The target is a fucose-specific lectin from Rhizopogon.

Target sequence: MSKPIFPPCAMAGQMASIVLRGQSGLLWRTYTLCSDNKIHQIAMNDPNTLQFVDNLIGGPTPMPNSPIAAVSWGVTNFQARLFYFTEDCKVQEMYYTQLLARSIPGWEVTSTIGDVVPGSVALYAQVAANGDNLEEVRVGYQSPSNPETITESYWVGVGPWKTRTYPKEMN

Starting minibinder: MTKEEEKELQAKENKEFTELAAKHLDKMSKSEAKVVLQEFHYREAQKDVKLPPEAKKVIKQLEEKVK

The predicted pose of the binder on its target:
Amino acid sequence: MSKPIFPPCAMAGQMASIVLRGQSGLLWRTYTLCSDNKIHQIAMNDPNTLQFVDNLIGGPTPMPNSPIAAVSWGVTNFQARLFYFTEDCKVQEMYYTQLLARSIPGWEVTSTIGDVVPGSVALYAQVAANGDNLEEVRVGYQSPSNPETITESYWVGVGPWKTRTYPKEMN
Amino acid sequence: MTKEEEKELQAKENKEFTELAAKHLDKMSKSEAKVVLQEFHYREAQKDVKLPPEAKKVIKQLEEKVK
């Protein structure tokens, strides 16, 4: 019998998904916390068959019921980023890249982006890209320093990541 | 995973990426070099991330290639 994807009798957390155009067709990828409280990739190349491969993506231990956000871009050199909250209440980024014809063993760990309110489920991620050229990445979350607003950390193609809160002007 | 283990893994991954970029530098098209250079900038923008010392040379070579 196959192992259940979600913990028994528990409400499943947020799922995230992306669709990439691969050489042999579309690549359908879903990310969720599974019954082991770790983030898994559920990979399908043909969703109509319901055949899939379950991969552990690794990385720092997620906060219980952590939300997940995922973005992807590229037309020749496909890339993706995954964001979630760690048990020590940080926004964790993971990245996947097919640059340089890499036979990538999996997702890579980057640094953390910022602090989150313990137990928060507020997370979004956005990408703006033109083909293979990444223009912006934006990640929104609830921070302890400004918990009544949205904190957004972002990169606009040059320089360091920046962070803002909104609606700052309304408060 | 500990903070030290995370930093060690991150450094290993960046070293591997840098070495792979150096290996492919002569074969890259201008468009591929542009994307690879952007990935170096993305990694440089990460908080508390240190690229290996040889990355400076590779980045400079990529910059020349995309001119």

Every structure here, and every gain, loss or tie in binding, is a computed estimate rather than a measurement.

## Round 1: positions 20 and 45

With L to A at position 20 and A to R at position 45, is the binder tighter or looser than its parent, the starting design? Much looser, by prediction. On the first helix, A20 keeps the target's L100 but no longer reaches R102. On the second, R45 adds target W161 to its contact with W155, while the binder's Y42 and Q46 lose hydrogen bonds. Either substitution could be responsible, and both are dropped.

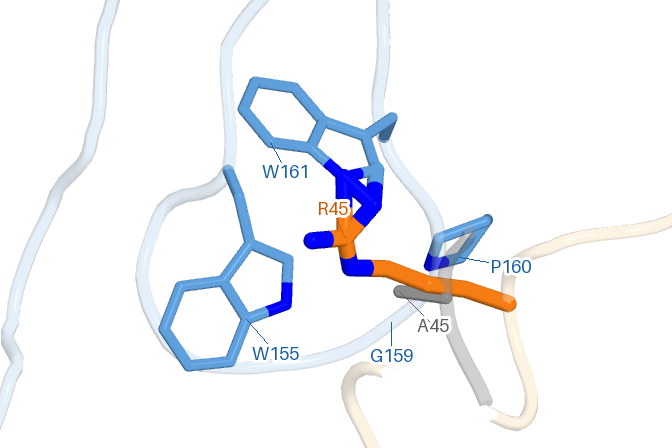
A to R at position 45 near target W155 and W161, with the old side chain gray, the new one orange and target residues blue. Throughout, dashed lines are the polar contacts of just the one model drawn; the description keeps to bonds found in a majority of the models.

## Round 2: position 13

Does E to K at position 13 make a stronger binder? No, a weaker one is predicted, so the parent stays. Lysine removes a like-charge pairing with the target's E108, but forms no salt bridge and loses the hydrogen bond to the backbone of target V109. That bond may matter more than the charge.

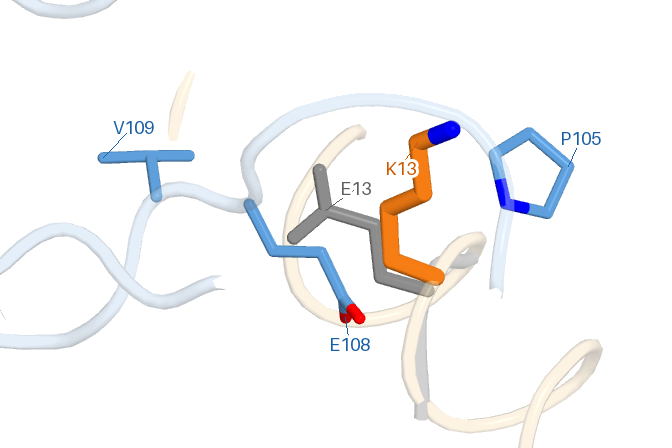
E to K at position 13, with target E108 and V109.

## Round 3: positions 35 and 41

After V to N at position 35 and H to Y at position 41, how well does the design bind? Probably less well, and neither is kept. Valine rests against target L99 and D132, which the polar asparagine only grazes. Position 41 hardly meets target W155 with either ring, so the lost packing at 35 is the likelier cause.

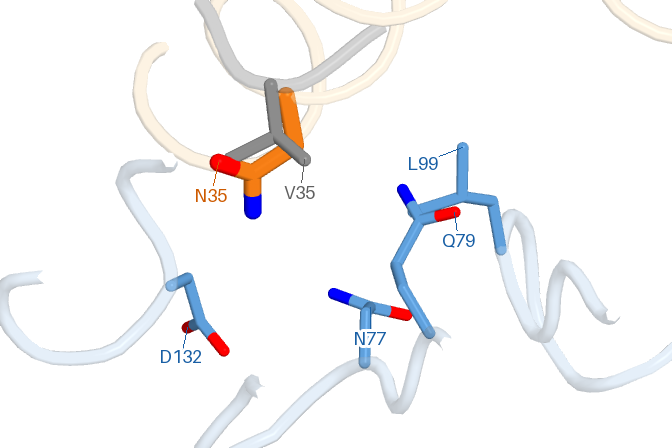
V to N at position 35, with target L99 and D132.

## Round 4: positions 32 and 35

How do E to W at position 32 and V to D at position 35 stack up against the parent? Far behind in predicted binding, so both are discarded. W32 gains a hydrogen bond to the backbone of target L99, but D35 puts a negative charge beside target D132, and the binder's F17 loses touch with L99. Repulsion plausibly contributes.

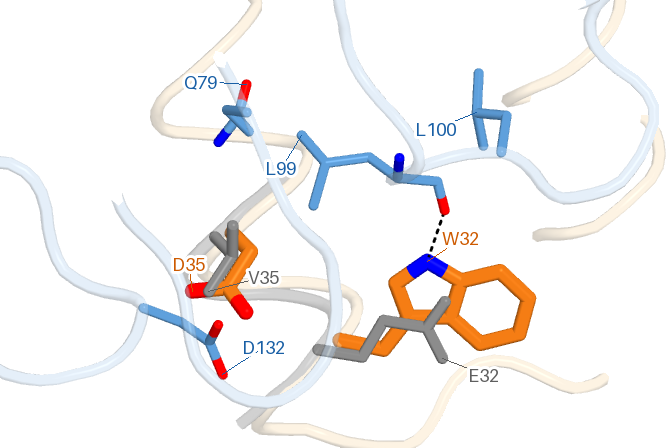
E to W at position 32 and V to D at position 35, with target L99, L100 and D132.

## Round 5: positions 6 and 38

What do E to M at position 6 and Q to M at position 38 do to binding? Essentially nothing in the model, and the parent stands. M6 adds target V109 to its contact with P60. M38 trades hydrogen bonds with target N133 and the L134 backbone for packing on W155. Gains and losses may cancel.

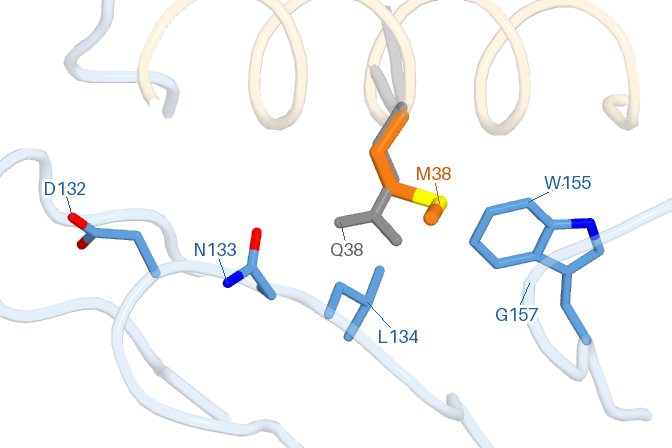
Q to M at position 38, with target N133, L134 and W155.

## Round 6: positions 6 and 10

If we change E to N at position 6 and Q to M at position 10, do we lose affinity? No, we are predicted to gain it, and this variant becomes the parent. Q10 only skims the target strand at V109, T110 and S111, whereas the flexible, nonpolar methionine settles against it. N6 loosens its contact with target P60, so M10 is the likelier source of the gain, though it is not tested alone.

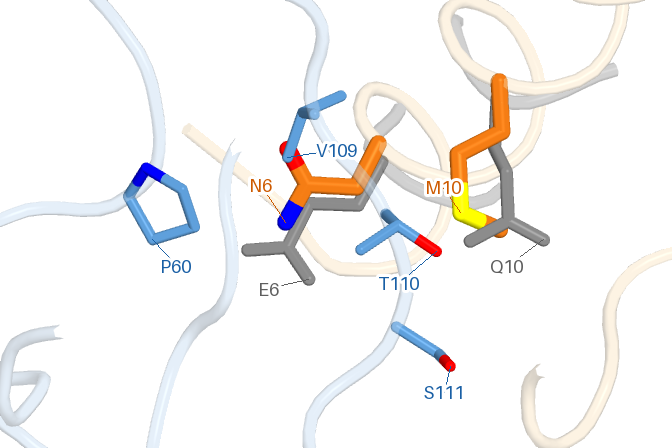
E to N at position 6 and Q to M at position 10, with target P60, V109, T110 and S111.

## Round 7: positions 39 and 42

Do E to S at position 39 and Y to D at position 42 make binding tighter or looser? Far looser in the prediction, which cannot place the binder with confidence. In the parent, which is retained, E39 forms a salt bridge with target R81. Y42 lies among target R81, Y95, L134, W155 and W161 and hydrogen bonds to E93. Shortening both side chains probably strips out the core of the interface.

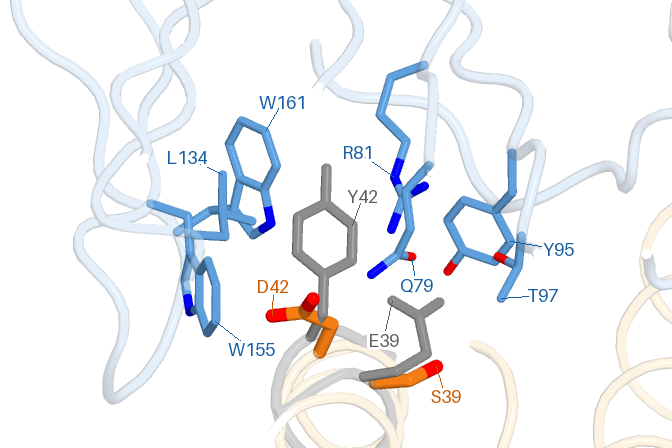
E to S at position 39 and Y to D at position 42, laid onto the parent's pose near target R81, Y95 and W155.

## Round 8: position 13

Is the variant with E to Q at position 13 a stronger binder? Yes, it is predicted to be, and it is carried forward. Glutamine keeps the packing on target E108 and the hydrogen bond to the V109 backbone while shedding the negative charge. Unlike lysine, it appears to relieve the repulsion without sacrificing the bond.

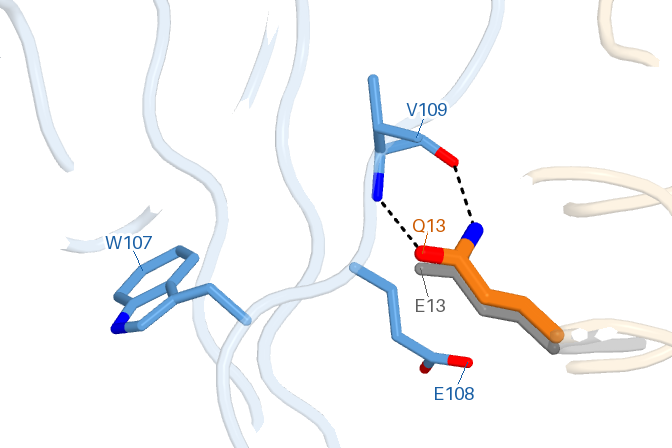
E to Q at position 13, with target E108 and V109.

## Round 9: positions 10 and 42

How well does the design bind after M to E at position 10 and Y to W at position 42? Probably far less well, so the parent stays. E10 gains hydrogen bonds to target S111 but gives up packing against it. W42 still bonds to target E93 and now reaches T110, yet loses L134 and W161. The bulkier ring may fit poorly, or the charge at 10 may be costly.

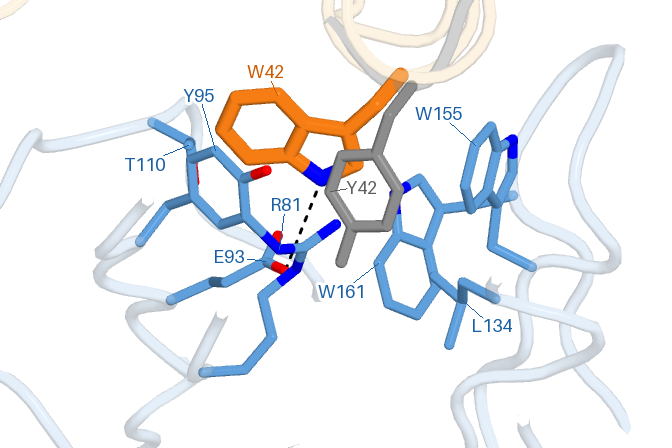
Y to W at position 42, with target E93, T110, L134 and W161.

## Round 10: positions 13 and 39

Where do Q to V at position 13 and E to D at position 39 leave the binder? Behind the parent in computed binding, and neither is kept. Valine's side chain cannot hydrogen bond to the target's V109 backbone. D39 bonds to target Y95 and touches L99 but loses the salt bridge to R81, presumably because it is shorter.

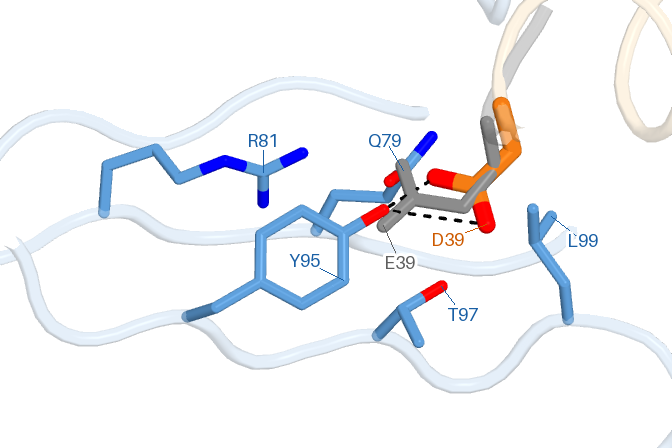
E to D at position 39, with target R81, Y95 and L99.

## Round 11: position 32

What consequence does E to L at position 32 have? Predicted binding is about unchanged, and so is the parent. Leucine packs against target L100, which glutamate only brushes, but this extra nonpolar contact seems to add little.

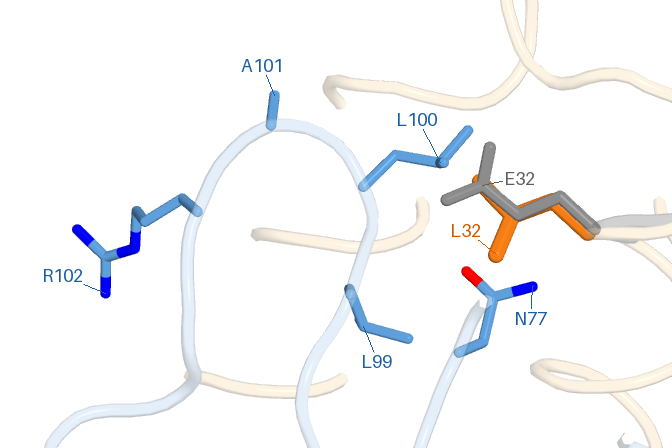
E to L at position 32, with target N77 and L100.

## Round 12: positions 16 and 24

Do we lose affinity with E to M at position 16 and H to N at position 24? No, modelled affinity holds level, and the pair is not adopted. M16 makes closer contact with target P105, and N24 keeps L100 while adding a hydrogen bond to R102. These new contacts bring no evident benefit.

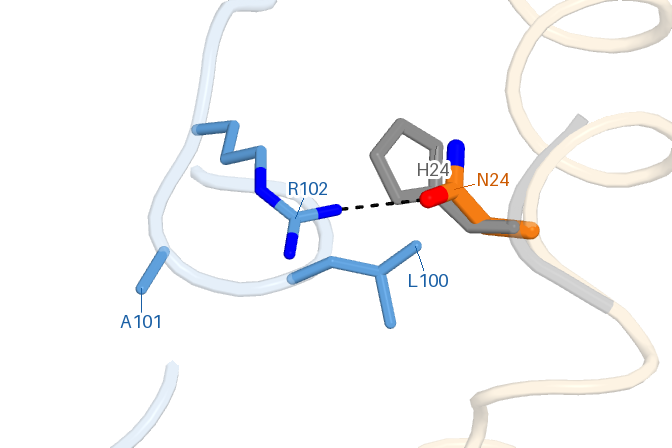
H to N at position 24, with target L100 and R102.

## Round 13: positions 6 and 7

Is the binder tighter or looser with N to R at position 6 and K to I at position 7? Tighter, by prediction, and both pass into the new parent. The long arginine lies against target V109 and hydrogen bonds to the T110 backbone, where asparagine made only glancing contact. The binder's M1 and K47 also gain contacts. Position 7 has no stable contact either way, though isoleucine could act indirectly.

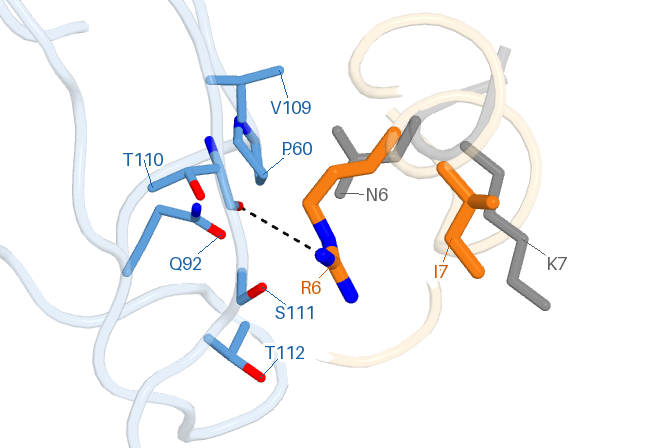
N to R at position 6 and K to I at position 7, with target V109 and T110.

## Round 14: position 38

Does Q to N at position 38 strengthen binding? No, the variant is expected to bind about as well, and Q38 stays. Asparagine keeps the hydrogen bond to the target's L134 backbone but loses the bond to N133 and the packing on L134, suggesting that those are dispensable.

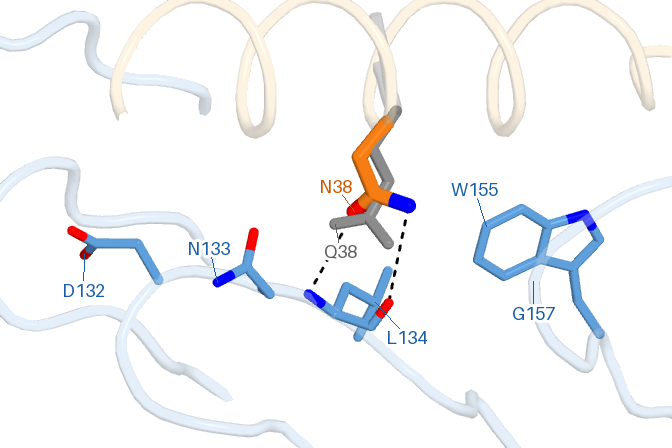
Q to N at position 38, with target N133 and L134.

## Round 15: positions 43 and 46

After R to Q at position 43 and Q to F at position 46, how well does the design bind? Probably less well, so both are set aside. Q43 loses the salt bridge to target E108 and most of the contact with Y95. In the loop after the second helix, F46 swaps a hydrogen bond to target T110 for packing on E93, S111, I113 and W161. That packing apparently does not offset the losses.

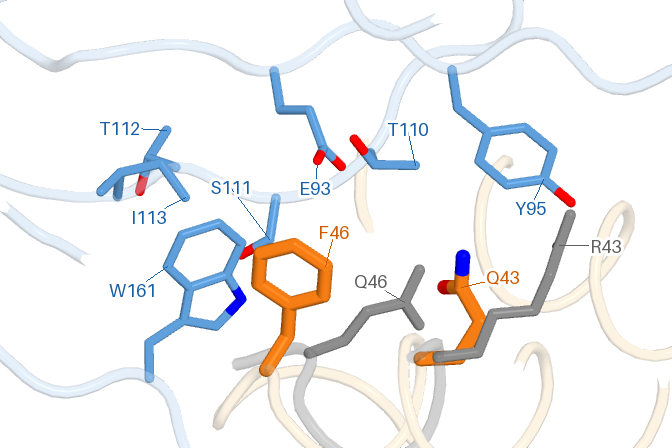
R to Q at position 43 and Q to F at position 46, with target Y95, T110, I113 and W161.

## Round 16: positions 39 and 43

How do E to P at position 39 and R to Q at position 43 compare with the parent? They fall far behind in predicted binding and are dropped. The salt bridges to target R81 and E108 both disappear: P39 touches only L99, and Q43 has no lasting contact. Proline may also distort the second helix.

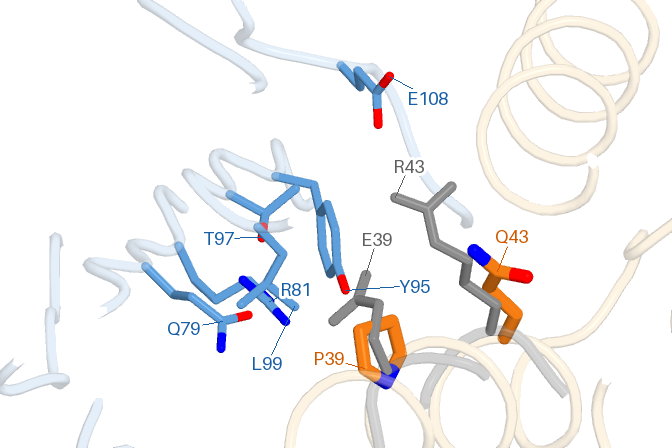
E to P at position 39 and R to Q at position 43, with target R81, L99 and E108.

## Round 17: positions 24 and 63

What follows from H to E at position 24 and E to K at position 63? Computed binding stays about the same, and the parent remains. E24 packs on target L100 and forms a salt bridge with R102, while position 63, on the third helix, makes no steady contact. Pairing with R102 again brings no visible gain, perhaps because water competes for it.

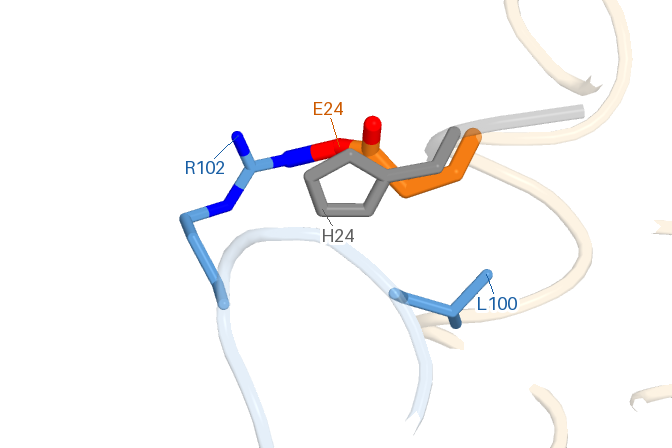
H to E at position 24, with target L100 and R102.

## Round 18: positions 32 and 42

If we change E to Y at position 32 and Y to L at position 42, do we lose affinity? Yes, predicted affinity falls, and neither is kept. Y32 gains contacts with target N77, L99 and L100. L42 holds on to target L134 and W155, but loses the E93 hydrogen bond and the packing on R81, Y95, V137 and W161. The smaller side chain probably leaves this site underfilled.

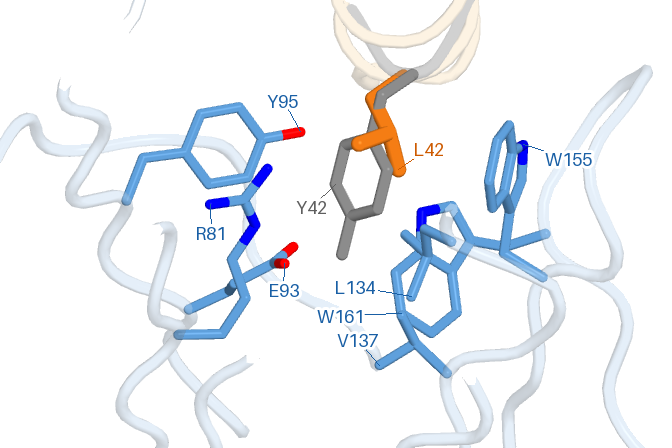
Y to L at position 42, with target E93, Y95, L134 and W161.

## What the target wants

The best design comes from round 13 and is predicted to bind far better than the start. It carries E to R at position 6, K to I at 7, Q to M at 10 and E to Q at 13.

Final sequence: MTKEERIELMAKQNKEFTELAAKHLDKMSKSEAKVVLQEFHYREAQKDVKLPPEAKKVIKQLEEKVK

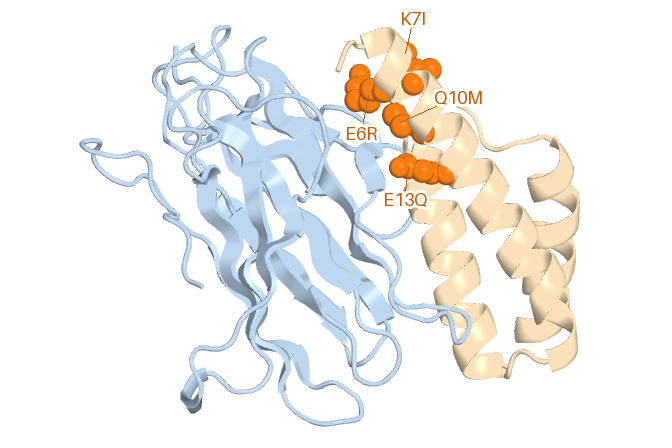
The final complex, with the target pale blue, the binder pale orange and side chains that differ from the start as orange spheres.

On the binder's second helix, the predictions favor tyrosine at 42, reaching the target's aromatic residues and bonding to E93, with E39 and R43 pairing with target R81 and E108. Every variant that replaces one of these fares worse, although each carries two substitutions.

On the first helix, they favor side chains that follow the target strand from E108 to S111: arginine at 6, methionine at 10 and, most clearly, a neutral glutamine at 13 that bonds to the backbone. Nonpolar F17, L20, V35 and V36 cover target L99 and L100 and seem worth keeping, while positions 16, 24, 32 and 38 tolerate some change without predicted gain.

The predictions argue against negative charge at 13 or 35, beside target E108 and D132, and against proline in the second helix. They also disfavor trading the backbone bond at 13 or the central salt bridges for extra contacts elsewhere.